# Side-chain swaps in a minibinder against acyl-CoA thioesterase

The target is an acyl-CoA thioesterase from Pseudomonadota.

Target sequence: MKEIYSTTVALRWGDMDQIGHVNNTVYFRCFEQARVEWIALFPESADNNPAYVVIVHTECSFLKELKAPGVVEIKVLAGEVGRSSLVQKYEMRRTDAPEVLVATGSAKMVWVSPETGRSTPIPDCFKGTLGTQE

Starting binder sequence: SEYYYLVVTYFSFIDLDGNTRFFEVQFVYRSSEDPEDVKEELGDKLVKMMKNFIADEYGDEDAEVDRYIEVLELN

All structures and outcomes below come from computer models, and none has been checked by experiment.

## The binder's second strand and the helix beside it

Trial 1 applies Q26→W/F27→M/L46→W to the starting binder, which serves as the baseline, meaning the best design so far. On the binder's second strand, Q26 hydrogen-bonds to target R35 and lies against V36 and I55. Binder F27 and the helix residue L46 both touch target Y52. Predicted affinity falls steeply. The model finds no reliable binding position, so contacts cannot show which swap is responsible.

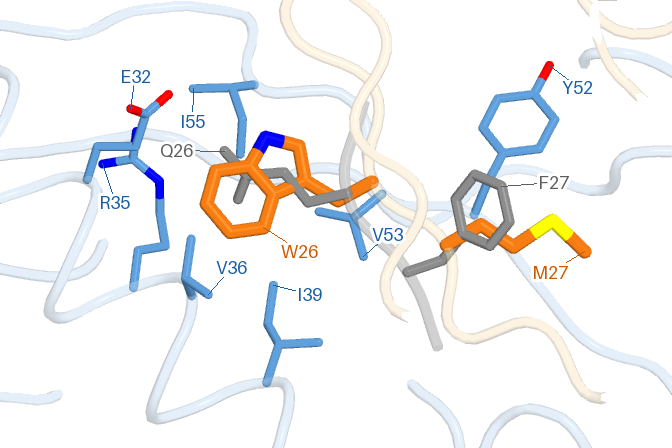
Q26→W/F27→M near target R35, V36, Y52 and I55, with old side chains in gray, new ones in orange and target residues in blue. These views use one predicted model apiece and draw its polar contacts as dashes; the text follows the consensus of the predictions, so the two can differ.

Trial 2 is E24→Q/Q26→A/E40→K. Binder E24 forms a salt bridge with target R35 but sits near the like-charged E32. Binder Q26 also bonds to R35, while E40 has no lasting target contact. Predicted affinity is about unchanged, and the baseline stays. Q24 hydrogen-bonds to both target E32 and R35, whereas A26 keeps only the backbone bond to target V53. Relief of charge repulsion may offset the lost packing.

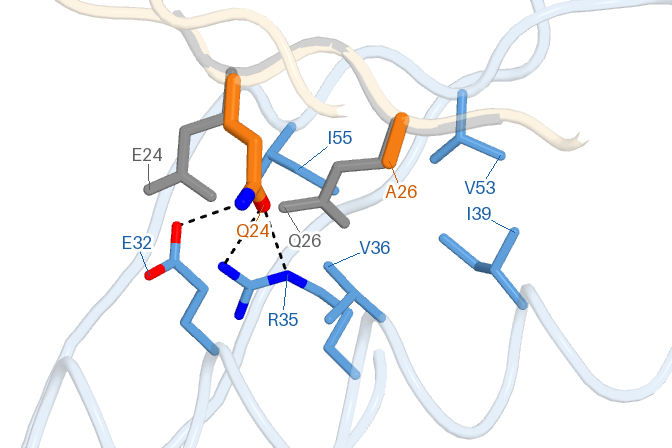
E24→Q/Q26→A beside target E32, R35, V36, V53 and I55.

Trial 3 alters the binder's helix with L46→W/F53→V. L46 rests on target Y52, and F53 covers target V54 and V112. The pair is computed to be strongly unfavorable. W46 makes no consistent contact, V53 only grazes target V112 and G117, and binder F23 loses target V56. Valine is probably too short to replace the ring, although the tryptophan may share the blame.

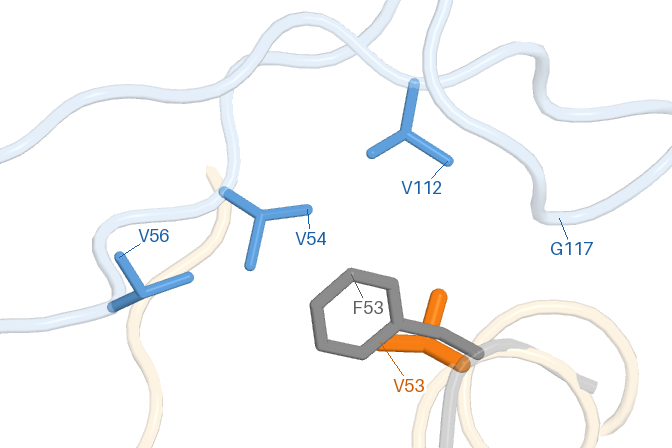
F53→V with target V54, V56, V112 and G117.

Trial 4 enlarges side chains in the binder's sheet with L6→F/V25→I/V28→L. L6 touches target V36, V25 touches target Y52, and V28 sits among target I39, P43 and A46. Predicted affinity falls. I25 keeps its partner, F6 adds target I39, and L28 trades I39 for A40. Binder Y10, Q26 and L74 all lose packing against the target helix, suggesting that the extra bulk disturbs a close fit.

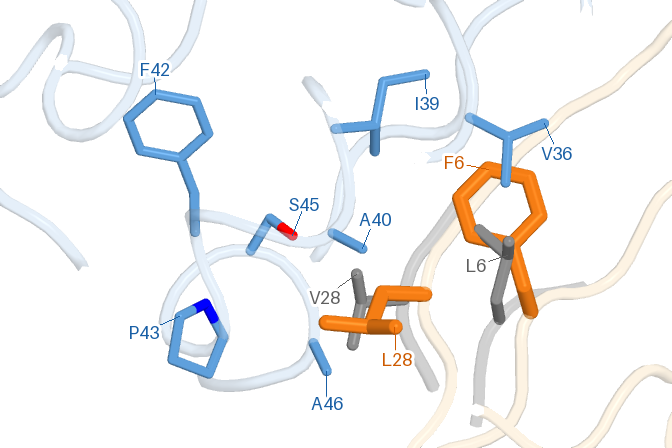
V28→L/L6→F against target V36, I39, A40, P43 and A46.

Trial 5 combines F23→I/Q26→W/F53→N. Between them, binder F23 and F53 cover target V54, V56 and V112, while Q26 meets target R35, V36 and I55. The result is a large fall in predicted affinity. W26 spreads over target E32, V36, I39 and I55, but I23 makes only glancing contact, and N53 turns to the backbone of target G117. Uncovering the target's valines likely costs more than the tryptophan can return.

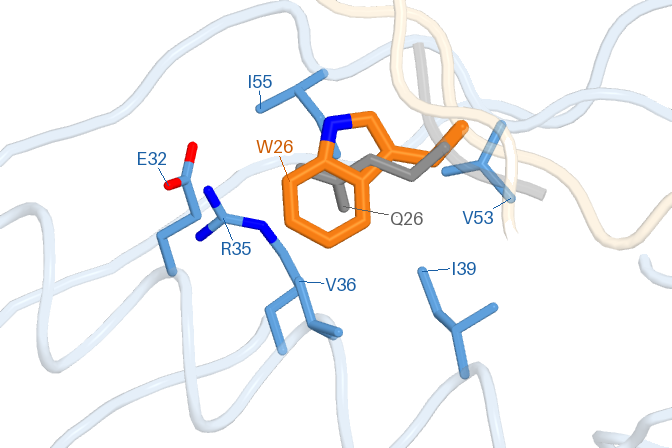
Q26→W among target E32, R35, V36, I39 and I55.

In trial 6, the swaps are V28→G/M49→L/F53→M. Binder V28 contacts target I39, P43 and A46. M49 lies along target Y52, V112, S113 and P114, and F53 sits on target V54 and V112. Predicted affinity falls sharply, and no dependable complex emerges. Glycine removes a side chain and tends to destabilize strands, which is one possible cause, but the helix swaps cannot be excluded.

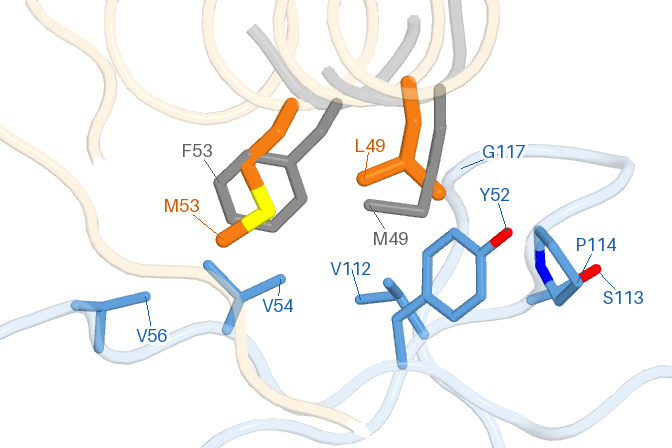
M49→L/F53→M near target Y52, V54, V112 and P114.

Trial 7 makes Y10→K/M49→S/F53→W. Binder Y10 leans on target E32 and hydrogen-bonds to it, while M49 and F53 share the surface around target V112. The combination is computed to be roughly neutral and is not kept. K10 forms a salt bridge with E32. S49 still touches target Y52 and bonds to the P114 backbone, and W53 spans target V54, V110, V112 and G117. These gains may balance the smaller residue at 49 and the loss of binder D56's salt bridge to target R118.

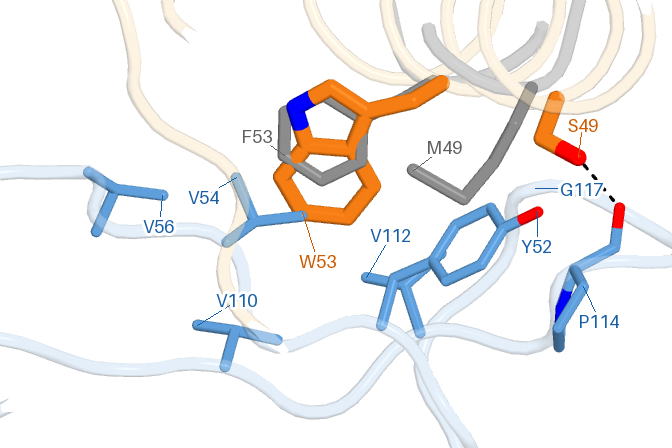
M49→S/F53→W with target Y52, V54, V110, V112, P114 and G117.

## Around target Y52 and the paired strands

Trial 8 introduces F27→K/R30→K. Binder F27 lies against target Y52, and R30 pairs with target D47. This is computed to be highly unfavorable. K30 preserves the salt bridge, and K27 still touches Y52 while bonding to the target backbone at S45, N49 and A51. However, binder Q26 loses its side-chain contacts. The new hydrogen bonds probably fail to repay the loss of an aromatic ring and the cost of drawing a charge out of water.

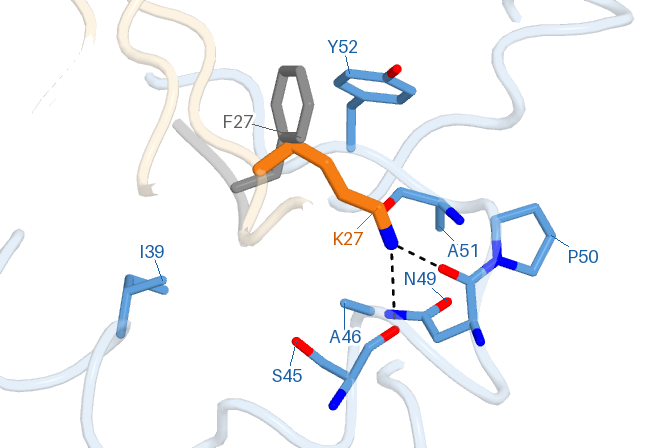
F27→K beside target S45, N49, A51 and Y52.

Trial 9 tests E24→D/Y29→H/L74→F. Binder E24 bridges to target R35, Y29 brushes target A46 and Y52, and L74 touches target A40. Predicted affinity holds about level, so the baseline stands. D24 loses the salt bridge and remains near target E32, while H29 and F74 keep their predecessors' contacts. The bridge to R35 thus appears dispensable, perhaps because the neighboring acid cancels much of its benefit.

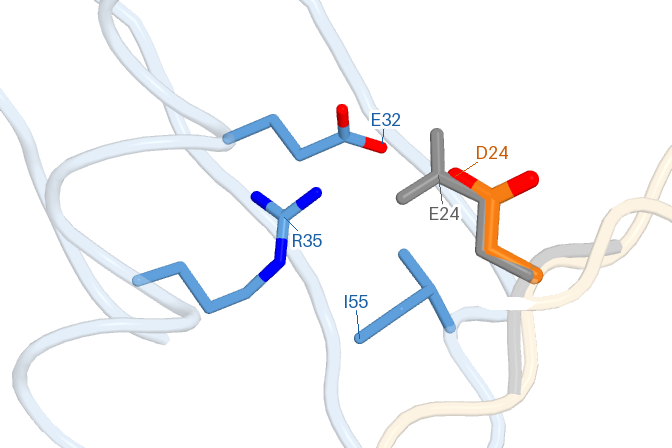
E24→D with target E32, R35 and I55.

Trial 10 brings F27→W/Y29→M/M49→Y. All three binder residues border target Y52, Y29 only lightly, and M49 extends to target V112, S113 and P114. Predicted affinity falls a long way. The binder cannot be placed with confidence, so crowding of Y52 by the larger rings is only a guess at the cause.

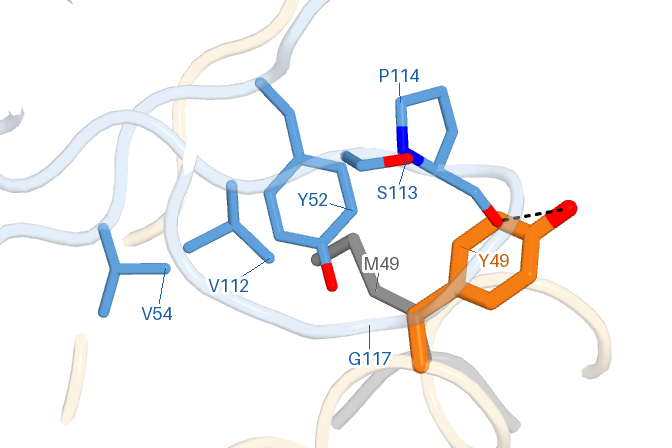
M49→Y near target Y52, V112, S113 and P114.

Trial 11 consists of Q26→N/V28→I/F53→L. Binder Q26 reaches target R35, V36 and I55, V28 meets target I39, P43 and A46, and F53 covers target V54 and V112. The set is computed to be unfavorable. I28 and L53 retain the same partners, but the shorter N26 side chain touches target I39 instead, and binder F23 slips off target V56. Keeping the same neighbors may not preserve the fit when a side chain changes shape.

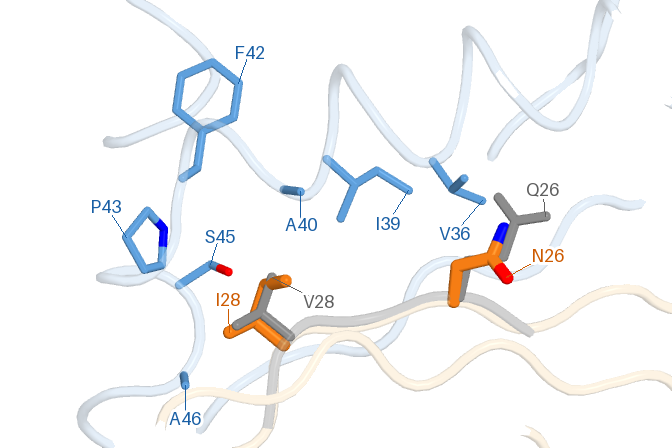
Q26→N/V28→I along target V36, I39, P43 and A46.

Trial 12 joins F23→L/E24→Q/F27→K. Binder F23 lies on target V54 and V56, E24 pairs with target R35, and F27 contacts target Y52. Predicted affinity falls heavily. L23 keeps only V56, and Q24 bonds to target E32. K27 again reaches the target backbone, and binder Q26 again loses target R35 and V36. The resemblance to trial 8 points toward the lysine, though neither trial isolates it.

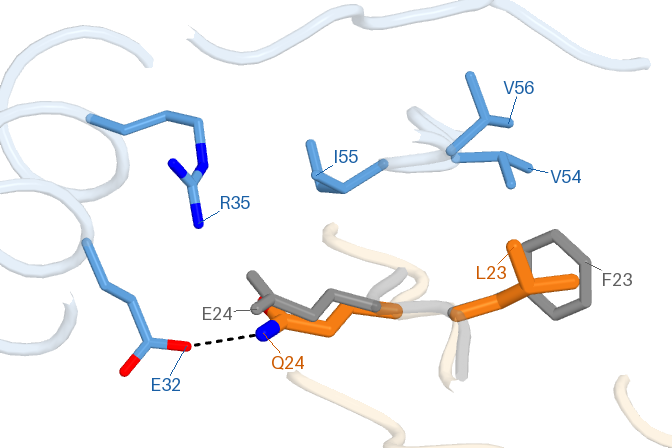
E24→Q/F23→L with target E32, R35, V54, I55 and V56.

Trial 13 is Y10→K/M49→K/M50→V. Binder Y10 bonds to target E32, M49 stretches from target Y52 to P114, and M50 skims target V54. The swaps are computed to be very unfavorable. K49 has only a bond to the P114 backbone, V50 has no stable contact, and binder F53 loses target V54 and V112. K10 forms the salt bridge seen in the neutral trial 7, so lost hydrophobic packing by the binder's helix is the likelier cause.

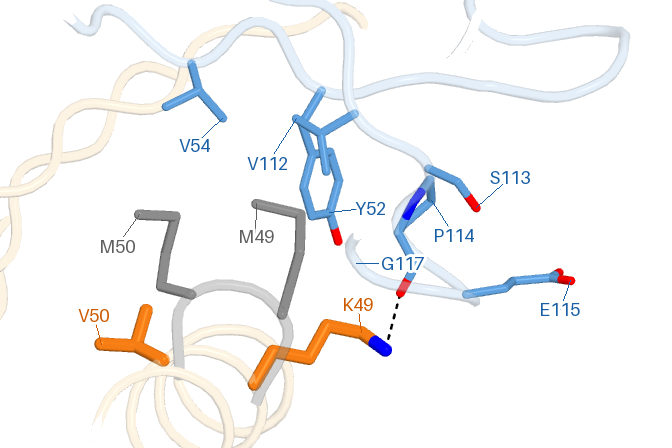
M49→K/M50→V near target Y52, V54, V112 and P114.

## Where the target's helix meets its strand

Trial 14 pairs V8→I/F23→L. Binder V8, on the first strand, scarcely reaches target E32 and V36, and F23 rests on target V54 and V56. Predicted affinity rises, and both swaps enter the baseline. I8 now packs against V36, while L23 keeps V56. Isoleucine's extra carbon plausibly fills a small gap while retaining the branched shape that suits a strand, but the two contributions cannot be separated.

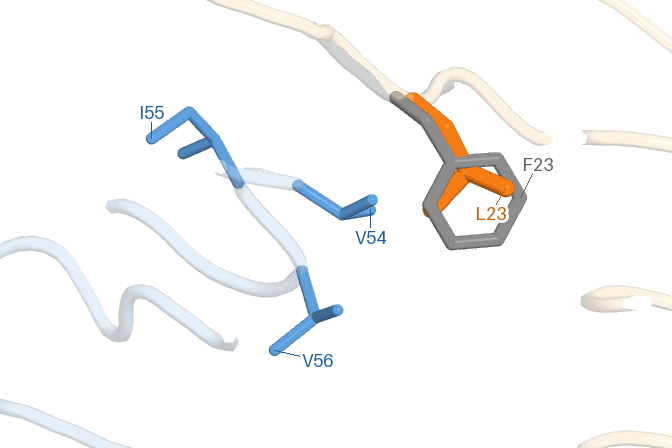
F23→L against target V54, I55 and V56.

Trial 15 applies I8→T/E24→H/F27→R to this new baseline. Binder I8 touches target V36, E24 contacts target R35 and I55, and F27 lies on target Y52. A steep fall in predicted affinity follows, with no trustworthy binding position to inspect. Placing polar or charged groups on hydrophobic contacts is a plausible cause, in line with the earlier lysines at binder position 27.

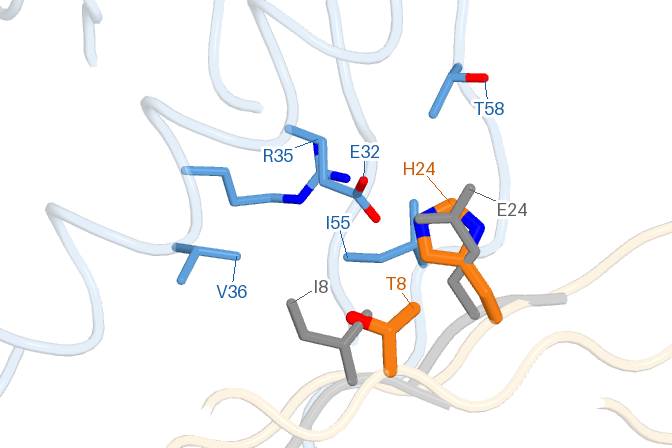
E24→H/I8→T near target E32, R35, V36 and I55.

Trial 16 makes E24→Q/M50→I/I69→R. Binder E24 sits by target E32 and R35, M50 rests on target V54 in this baseline, and I69 has no persistent target contact. The combination is computed to be favorable and becomes the baseline. Q24 hydrogen-bonds to R35, I50 stays on V54, and R69 finds no regular partner. Binder L74 leaves target A40, whose backbone now bonds to binder N75. Removing the repulsion from E32 while still engaging R35 may help, although the other swaps could also contribute.

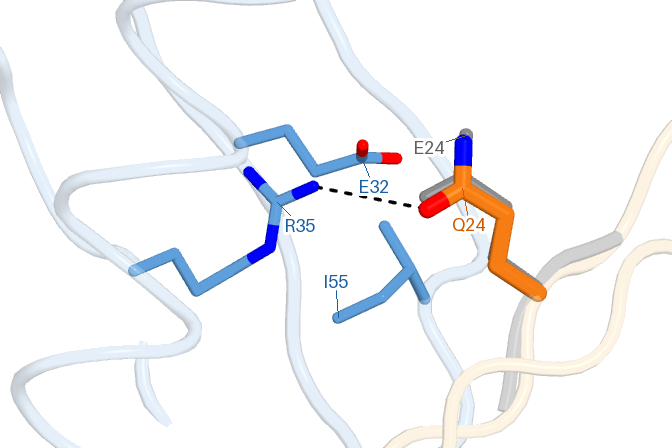
E24→Q beside target E32, R35 and I55.

Trial 17 tests Q26→L/D66→Y/L72→V. Binder Q26 bonds to target R35 and packs against R35, V36 and I55. D66 and L72, on the binder's third strand, make no sustained contact. Predicted affinity rises, and all three swaps are carried forward. L26 nestles against target R35, V36 and I39, keeping the backbone bond to target V53, and binder Q24 gains a bond to target E32. Leucine probably suits this largely nonpolar site, while any effect of the other swaps would seem to be indirect.

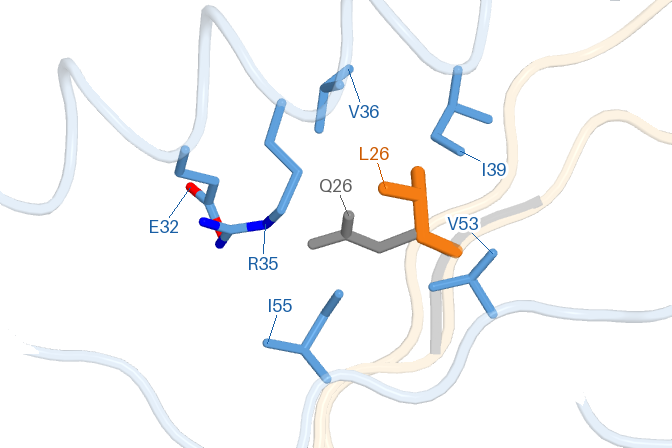
Q26→L among target R35, V36, I39, V53 and I55.

Trial 18 introduces Y10→H/L26→I. Binder Y10 touches and hydrogen-bonds to target E32, and L26 contacts target R35, V36 and I39. Predicted affinity hardly moves, and the baseline is retained. H10 keeps the hydrogen bond, I26 adds target I55, and binder R69 pairs with target E32. Packing is lost at binder position 10 and between binder V28 and target I39, so gains and losses may cancel.

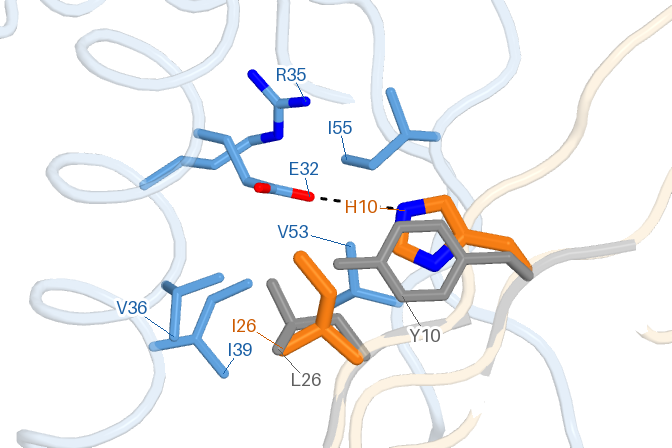
L26→I/Y10→H with target E32, R35, V36, I39 and I55.

## The whole interface

The best design overall comes from trial 17 and carries V8→I/F23→L/E24→Q/Q26→L/M50→I/D66→Y/I69→R/L72→V. Its predicted affinity is far above that of the starting binder, and its interface is modelled with confidence.

Final binder sequence: SEYYYLVITYFSFIDLDGNTRFLQVLFVYRSSEDPEDVKEELGDKLVKMIKNFIADEYGDEDAEVYRYREVVELN

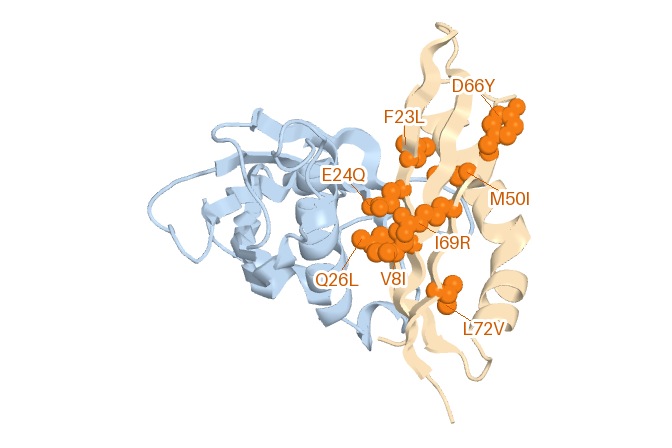
The final complex, with the target in pale blue, the binder in pale orange and side chains that differ from the start as orange spheres.

The predictions favor a binder whose second strand pairs, through the backbone at positions 24 and 26, with target I55 and V53. Side-chain preferences are inferred from grouped swaps. Facing the target helix, they point to compact aliphatic residues: leucine at binder position 6, isoleucine at 8, leucine or isoleucine at 26, and valine at 28. A neutral glutamine at 24 suits the opposite charges of target E32 and R35.

Around target Y52, V54, V56 and V112, the predictions favor hydrophobic cover from binder L23, F27, L46, M49 and I50, with a large aromatic ring at 53. Serine at 49 is tolerated in a design that also has tryptophan at 53. Binder R30 and D56 supply salt bridges to target D47 and R118, though no trial isolates their value.

The swaps to avoid are those that accompany falls in predicted affinity: replacing binder F27 or V28, removing the ring at 53, putting tryptophan at 26 or 46, and placing a positive charge at 27 or 49, even where it adds hydrogen bonds.